User: An arginine at this site meets two binder glutamates in the starting model. The target is a bacterial carboxymuconolactone decarboxylase-like domain-containing protein, and the design is a 94-residue minibinder.

Target: MTYEHFRQTSAAAHAALLAMGKAVDDSGLEKELTELVKLRVSQINGCAFCTQLHLNVARRIGVETQKLDLLVAWRDAGVYSARERAALLWAEQITTMATHRTTTDDYTALFRDFSEEEAINLTVAIANINAWNRIAGGLHFPPPAA

Starting binder: NAYREFQDFKRRYKRAKTSEEKVSAIEDYVALIPGRESEFDDEELFSLASSTVDLLLAAIRKGDAEAMARLLEAAARMGPKGQELFRDILPLRL

Folding the sequences together gives this model.
């Protein structure tokens, strides 16, 4: 199935998913941060459509090339800020929560780098990309051109 | 580039204090799209269409016919993807 077929068949769901993204972007979270998170979650979930799409977005907005190249190994890469590392860790934990529940320590650690409002919107961003990954990956959307 | 133009639109729209300023921001941004449709992504076009729908509905409630006409014209100029998004969003917010 294609992205365009999904868009046309379920226009209300498509618009709602985009509206969640707009709400995060309007919240004040850095776009470079949220795009790194979306890209990493897409790698974890194996969504080719979302991986290529968010690579395209990240390149368009000027995310440093090395941050994209090393994202699959972000823990050892040494190119991410403390704030970026905290967001990436939270993204891993939320994305894998079916097999690994977040702990109180994981939750508390988030607030070292994020305000309450930021943490909420970061969590919404992670939930939103996970939904996209399931739709696009589950329905086998061909990835966009680079 | 189109991303910088979108960021400029977002800043201008957020700072706008009157409906005239918001409508003008939409019109000026939409004017950049003809001939460059492939440069604007779905998230940017969604943000534009969403703002345009919201202002259109506000103009309808106020009976502001001039704003209504300008916003419908802007919607017509968003290109095929923008027009589709505008059409999809409008009924969801009525």
């Amino acid at each position: 199935m294609t992205y365009e077929h999904f868009r046309q068949t379920s226009a209300a769901a498509h618009a709602a998913l985009l509206a969640m993204g707009k709400a995060v972007d309007d919240s004040g979270l850095e776009k470079e941060l949220t795009e790194l998170v979306k890209l990493r979650v897409s790698q974890i979930n194996g969504c080719a459509f979302c991986t290529q799409l968010h690579l395209n977005v990240a390149r368009r907005i000027g995310v440093e090339t090395q941050k994209l190249d090393l994202l699959v190994a972000w823990r050892d890469a040494g190119v991410y800020s403390a704030r970026e590392r905290a967001a990436l860790l939270w993204a891993e934990q939320i994305t894998t929560m079916a097999t690994h529940r977040t702990t109180t320590d994981d939750y508390t650690a988030l607030f070292r780098d994020f305000s309450e409002e930021e943490a909420i919107n970061l969590t919404v961003a992670i939930a939103n990309i996970n939904a996209w990954n399931r739709i696009a990956g589950g329905l086998h959307f061909p990835p966009p051109a680079a | 580039n189109a991303y910088r133009e979108f960021q400029d639109f977002k800043r201008r729209y957020k700072r706008a204090k009157t409906s005239e300023e918001k409508v003008s921001a939409i019109e000026d941004y939409v004017a950049l799209i003809p001939g460059r449709e492939s440069e604007f992504d779905d998230e940017e076009l969604f943000s534009l269409a969403s703002s345009t729908v919201d202002l259109l509905l506000a103009a309808i409630r106020k009976g502001d016919a001039e704003a209504m006409a300008r916003l419908l014209e802007a919607a017509a100029r968003m290109g095929p993807k923008g027009q589709e998004l505008f059409r999809d969003i409008l009924p969801l917010r009525l």

How do they fit together?

Reply: That arginine is the target's Arg60, which forms a salt bridge with binder Glu44 and a backbone hydrogen bond with binder Glu39. Binder Phe46 rests against the target's Ala15, Leu18, Ala19 and Lys22. All structures and outcomes here are computed predictions, and real binding may differ.

User: The first trial edits the binder's Asp42 to Val, Ala69 to Arg and Lys81 to Asn. How does it compare with the start?

Reply: It is predicted to bind better and becomes the current lead. In helix 3, position 42 trades a hydrogen bond to target Tyr3 for packing on target Leu18, a natural partner for valine. Asn81 in helix 5 grazes target Arg7, and Arg69 in helix 4 makes no lasting contact. Valine plausibly helps, but it isn't tested alone.

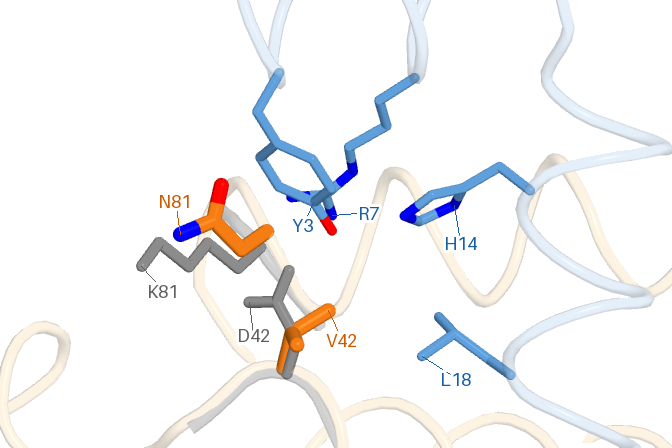
Asp42 to Val and Lys81 to Asn near target Tyr3, Arg7, His14 and Leu18, with old side chains gray, new ones orange and target residues blue. Throughout, dashed lines are the polar contacts of just the one model drawn; a bond that most other predictions lack is treated as absent in the text.

User: Does it bind better with Asp41 to Leu?

Reply: Yes, the prediction improves, making this the current lead. The aspartate, in the loop before helix 3, only brushes target Val57 and Arg60, whereas leucine packs on both. Its nonpolar side chain probably suits the valine and the arginine's hydrocarbon stem.

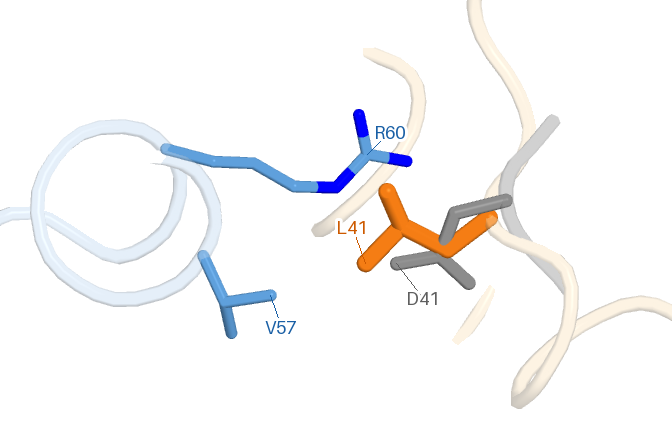
Asp41 to Leu beside target Val57 and Arg60.

User: Would Tyr3 to Gln, Phe46 to Trp and Glu84 to Tyr make a stronger or weaker candidate?

Reply: Far weaker, by prediction. In the current lead, Tyr3 in helix 1 lies on target Arg60 and Ile61, Phe46 in helix 3 covers the patch around target Leu18, and Glu84 in helix 5 pairs with target Arg7. The variant has no reliable placement, so its contacts can't be read.

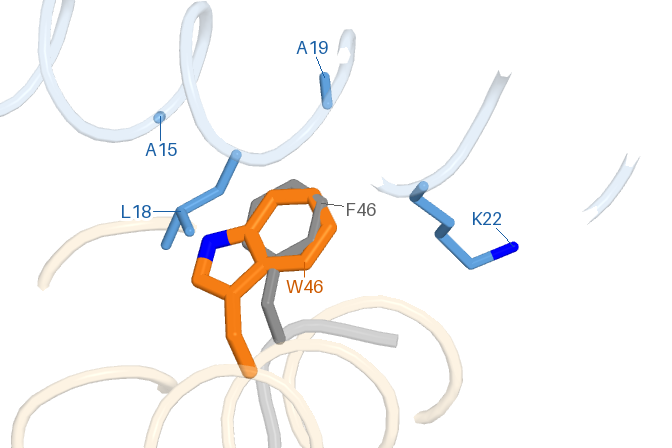
Phe46 to Trp with target Ala15, Leu18, Ala19 and Lys22.

User: What is the expected effect of Phe46 to Trp, Asn81 to Trp and Asp88 to Val?

Reply: Binding is expected to fall sharply. Trp46 loses target Ala15, Trp81 replaces a hydrogen bond to target Arg7 with packing, and Val88 in helix 5 stays on target Ala11. Binder Lys10 and Ser47 also lose their partners, so the larger rings may be shifting the fit.

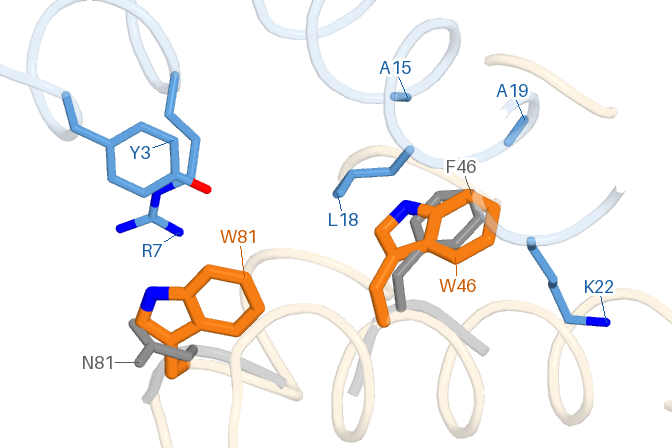
Phe46 to Trp and Asn81 to Trp near target Arg7, Ala15, Leu18 and Lys22.

User: After Tyr3 to Glu, Glu39 to Arg and Leu41 to Ile, how does it compare with the current lead?

Reply: Predicted binding is much worse. Glu3 keeps tyrosine's partners, but Arg39 in the loop loses the backbone hydrogen bond to target Arg60 and may repel it. Ile41 misses target Val57, and binder Glu43 loses its salt bridge to target Lys31.

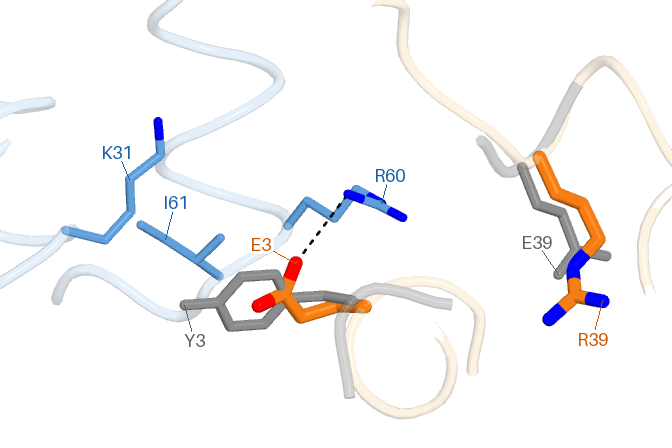
Tyr3 to Glu and Glu39 to Arg near target Lys31, Arg60 and Ile61.

User: Is binding better with Glu43 to Gln, Glu44 to Leu and Glu84 to Leu?

Reply: No, it is modelled as far worse. Helix 3 loses its salt bridges from position 43 to target Lys31 and from 44 to target Arg60, while Leu84 only packs on target Arg7. Helix 1 gains backbone hydrogen bonds to the target, which apparently can't replace the charge pairing.

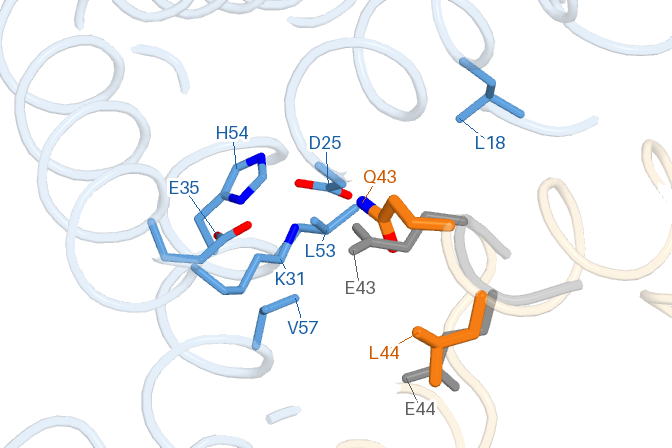
Glu43 to Gln and Glu44 to Leu near target Lys31, Leu53, His54 and Val57.

User: Is a variant with Tyr3 to Phe, Lys10 to Tyr and Asp88 to Tyr stronger or weaker?

Reply: Much weaker, the model suggests. Phe3 and Tyr88 keep the old contacts, while Tyr10 in helix 1 swaps a salt bridge with target Asp26 for hydrogen bonds to it and the backbone of target Asp25. Binder Ser47 and Leu92 lose their packing, perhaps because the added bulk displaces the binder.

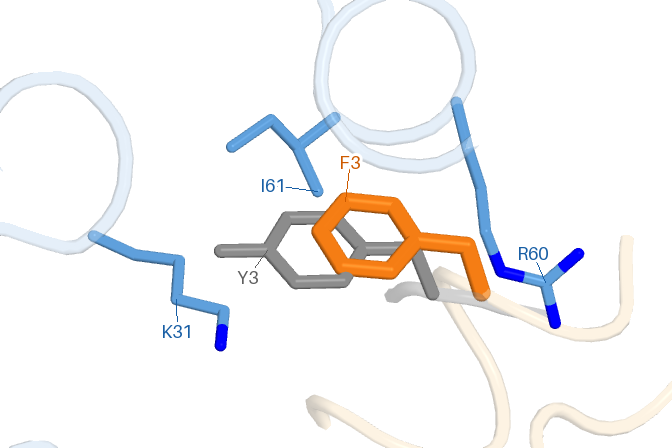
Tyr3 to Phe near target Lys31, Arg60 and Ile61.

User: What should I expect from Glu39 to Gln, Glu44 to Gln and Leu92 to Ile?

Reply: A large predicted loss, with no dependable bound arrangement. Both glutamates engage target Arg60 in the current lead, and Leu92 in helix 5 touches target Ala12. Glutamine has similar size but no charge, so weaker attraction to the arginine is a plausible cause.

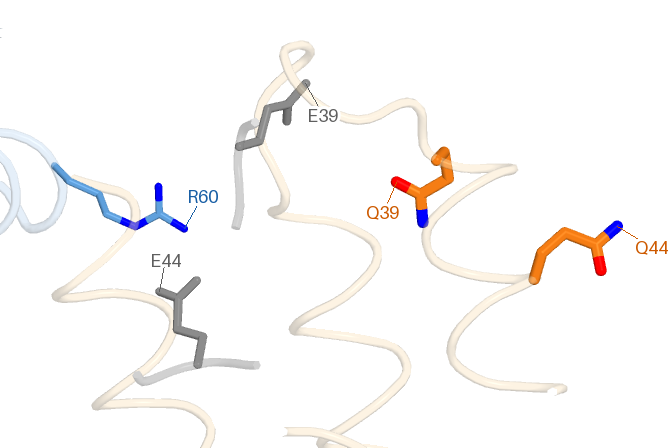
Glu39 to Gln and Glu44 to Gln beside target Arg60, with the variant overlaid on the earlier design's pose.

User: How does Val23 to Ile compare with the current lead?

Reply: Computed binding is comparable, so the edit isn't kept. Neither side chain at this helix 2 position makes steady contact with the target.

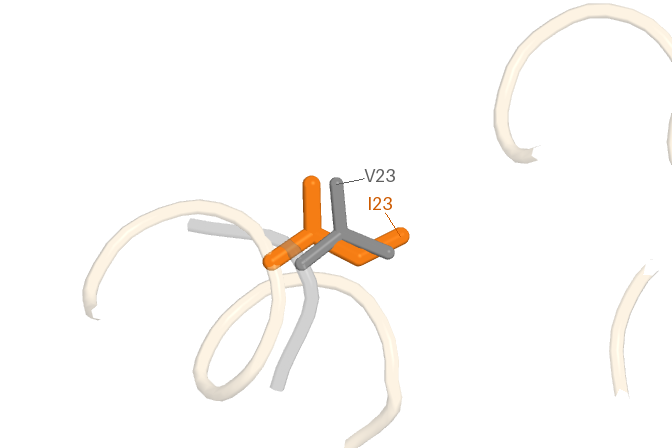
Val23 to Ile, with no target residue close enough to draw.

User: Does it bind better with Lys10 to Asp, Phe40 to Tyr and Ser51 to Asn?

Reply: Yes, it is predicted to, and all three edits enter the current lead. Asn51 in helix 3 gains a hydrogen bond to target Lys22, while loop residue 40 still just grazes target Arg60. Asp10 puts a like charge near target Asp26, normally unfavorable, but binder Lys14 takes over the salt bridge and adds packing. That handover and the new hydrogen bond may outweigh the repulsion.

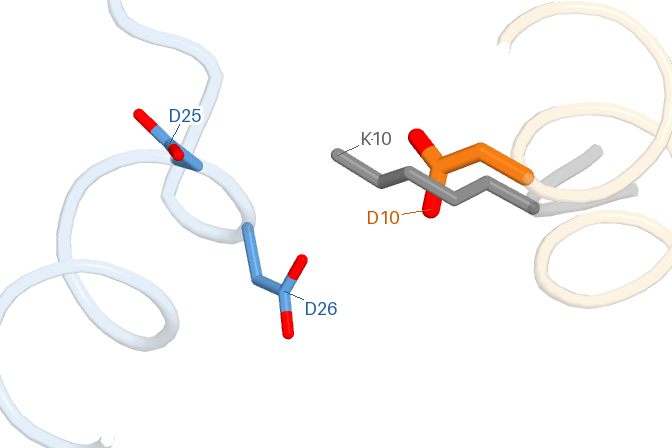
Lys10 to Asp near target Asp25 and Asp26.

User: Would Tyr29 to Phe be stronger or weaker?

Reply: Neither; the predictions look equivalent, and Tyr29 stays. The edit removes a hydroxyl from a helix 2 residue that doesn't engage the target in either form.

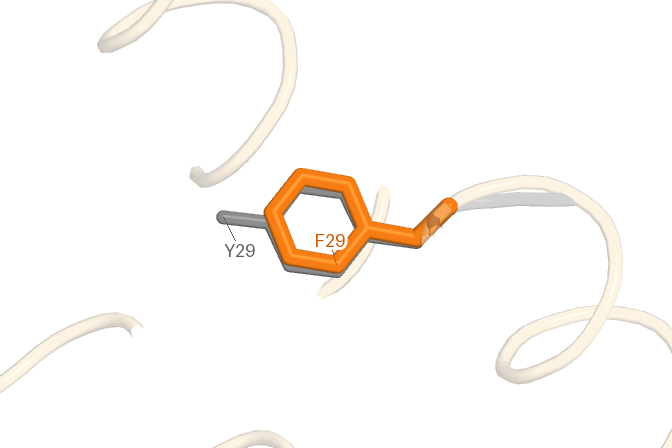
Tyr29 to Phe, with no target residue within drawing range.

User: What is the expected effect of Tyr3 to Glu, Glu44 to Thr and Asn81 to Ser?

Reply: Binding is expected to drop steeply. Glu3 gains a salt bridge to target Arg60 and Ser81 adds a hydrogen bond to target Arg7, but short, neutral Thr44 loses hold of Arg60. This suggests that a charge supplied from elsewhere doesn't make up for the original arrangement.

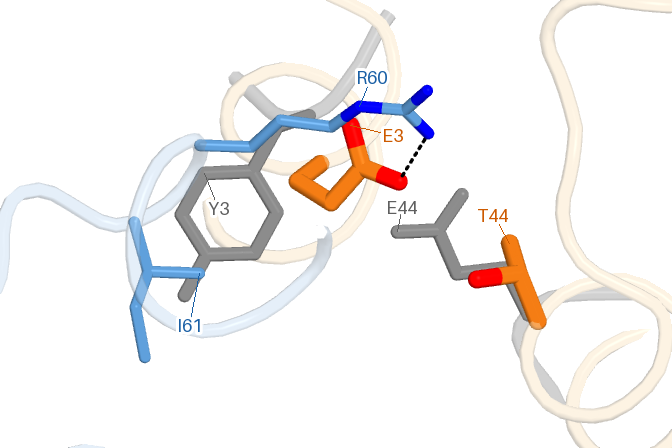
Tyr3 to Glu and Glu44 to Thr beside target Arg60 and Ile61.

User: How does it compare after Ile26 to Val, Pro34 to Ala and Ile89 to Ala?

Reply: Predicted binding is similar, and the current lead stands. These positions, in helix 2, the following loop and helix 5, make no stable target contact. Helix 5 does adjust, with binder Leu92 moving from target Ala12 to Ala15 and Ala16, so its seating seems flexible.

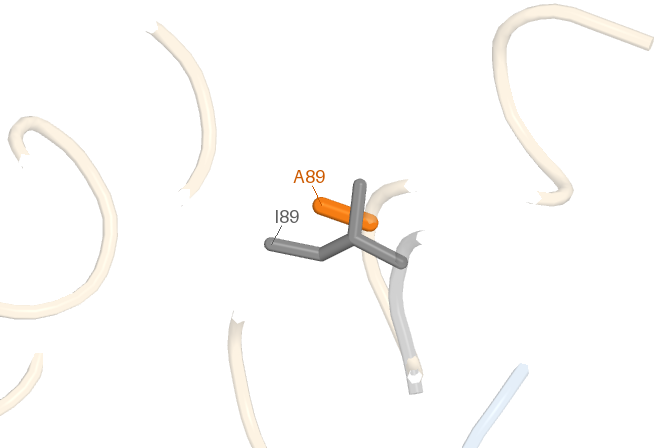
Ile89 to Ala, with no target residue near enough to show.

User: Is binding better with Ala2 to Arg, Tyr3 to Val and Glu43 to Gln?

Reply: No, it is predicted to be worse. Arg2 in helix 1 skims target Arg60, as alanine does, and the smaller Val3 loses target Ile61. Gln43 escapes the like charges of target Asp25 and Glu35 but gives up the salt bridge to target Lys31. Either lost contact could matter.

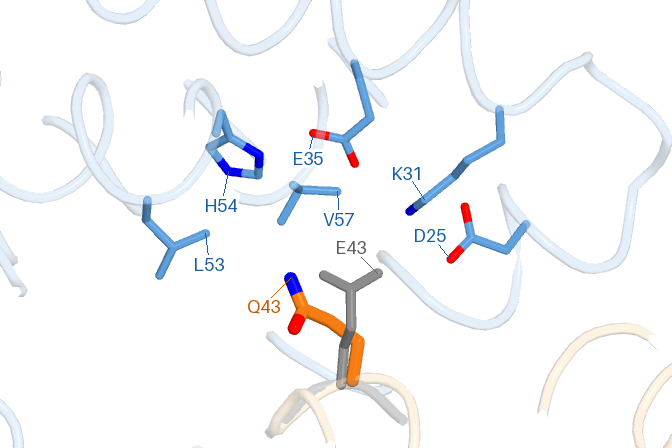
Glu43 to Gln among target Asp25, Lys31, Glu35, Leu53 and Val57.

User: Would Asn81 to Glu, Glu84 to Phe and Asp88 to Ser be stronger or weaker?

Reply: Neither, by prediction, so they aren't adopted. Glu81 takes over the salt bridge to target Arg7, Phe84 packs on target Arg7 and Gln8, and Ser88 only brushes target Ala11 and Ala15. Moving the acid one helical turn seems tolerated in this combination.

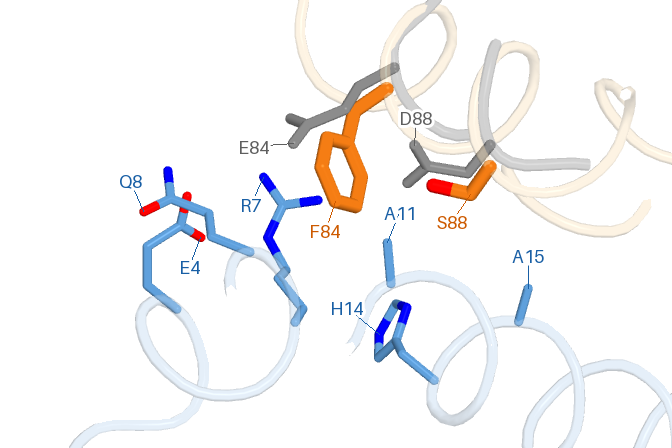
Glu84 to Phe and Asp88 to Ser near target Arg7, Gln8, Ala11 and Ala15.

User: What should I expect from Ala2 to Met, Glu43 to Arg and Glu44 to Lys?

Reply: Greatly diminished predicted binding, and no trustworthy pose. The glutamates pair with target Lys31 and Arg60 in the current lead, so reversing both charges probably turns attraction into repulsion. Met2's part is unknown.

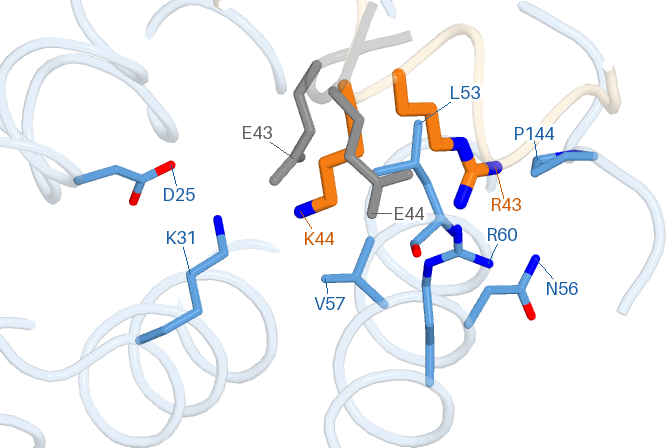
Glu43 to Arg and Glu44 to Lys near target Lys31 and Arg60, superposed on the earlier design's pose.

User: How do Ala2 to Met, Glu84 to Ala and Leu85 to Phe compare with the current lead?

Reply: The modelled binding is worse. Met2 packs on target Arg60, and Phe85 in helix 5 reaches beyond target Arg7 to His14 and Leu18. However, Ala84 drops the salt bridge to Arg7, and binder Asp88 leaves target Ala11. The extra packing apparently doesn't compensate.

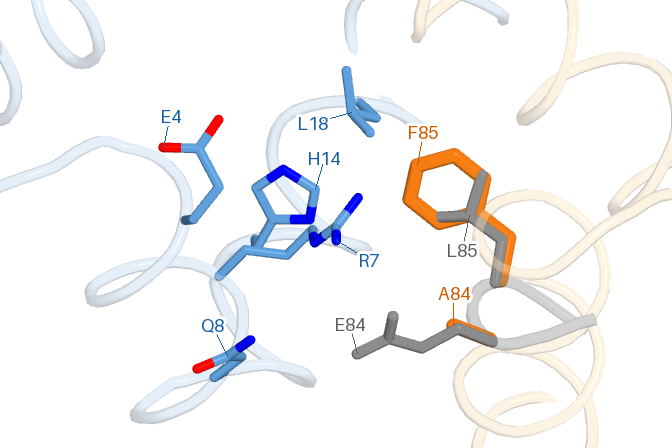
Leu85 to Phe and Glu84 to Ala near target Arg7, His14 and Leu18.

User: Does it bind better with Asp10 to Lys, Leu41 to Phe and Phe46 to Trp?

Reply: No, the prediction is far worse. Lys10 reclaims target Asp26 at binder Lys14's expense, Phe41 additionally reaches target Asn56, and Trp46 keeps phenylalanine's partners. Binder Tyr3 slips off target Arg60, while binder Asp88 gains a salt bridge to target Arg7. Crowding is possible, but these contacts don't explain so large a loss.

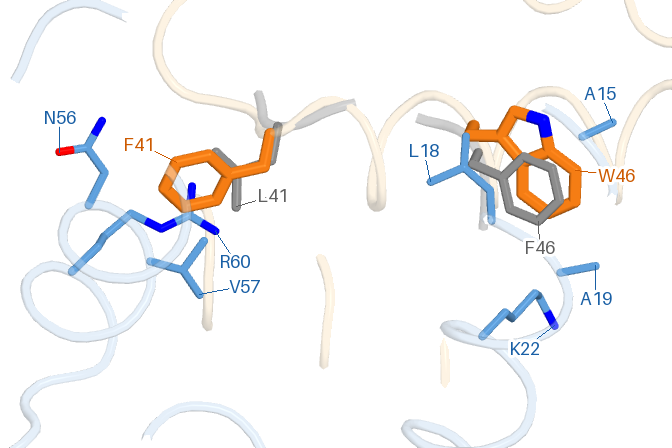
Phe46 to Trp and Leu41 to Phe near target Leu18, Lys22, Asn56, Val57 and Arg60.

User: Would Arg15 to Ala be stronger or weaker?

Reply: Neither; predicted binding is about the same, and Arg15 stays. This helix 1 position has no persistent target contact before or after the edit.

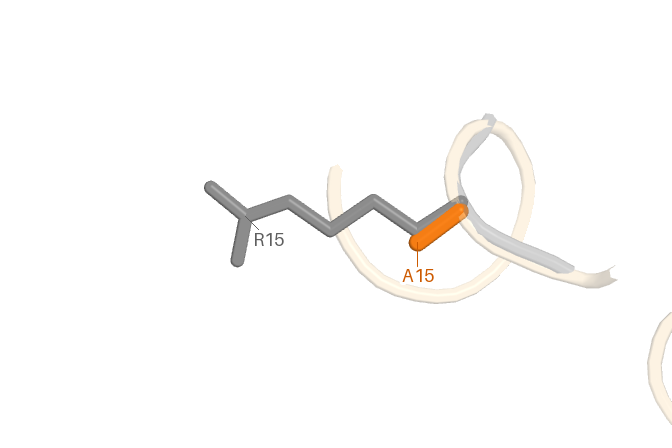
Arg15 to Ala, with no target residue close enough to appear.

User: Which design is best overall?

Reply: The one carrying Lys10 to Asp, Phe40 to Tyr, Asp41 to Leu, Asp42 to Val, Ser51 to Asn, Ala69 to Arg and Lys81 to Asn. It is predicted to bind far better than the start, with a confidently modelled interface.

Final binder: NAYREFQDFDRRYKRAKTSEEKVSAIEDYVALIPGRESEYLVEELFSLASNTVDLLLAAIRKGDAEAMRRLLEAAARMGPNGQELFRDILPLRL

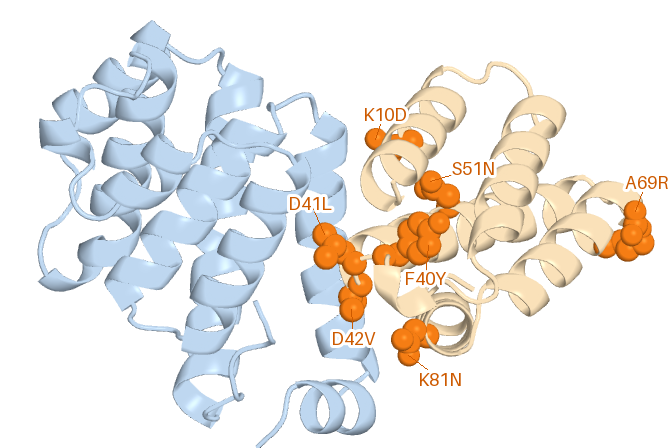
The final complex, with the target pale blue, the binder pale orange and side chains that differ from the start as orange spheres.

User: What does this target want from a binder?

Reply: The predictions favor moderately sized nonpolar side chains flanked by charge pairs. Binder Leu41, on target Val57 and Arg60, is the only improvement isolated by a single edit. Val42 and Phe46 cover the patch around target Leu18, and Tyr3 covers target Arg60 and Ile61.

Around these, they favor binder Glu39 and Glu44 at target Arg60, Glu43 at target Lys31, Lys14 at target Asp26, a hydrogen-bonding Asn51 at target Lys22, and an acid at 81 or 84 for target Arg7.

They argue against tryptophan at binder position 46, replacing Tyr3, and neutralizing or reversing Glu39, Glu43 or Glu44. Every such variant has weaker predicted binding, though each also carries other edits. Changing only positions that don't touch the target brings no predicted gain.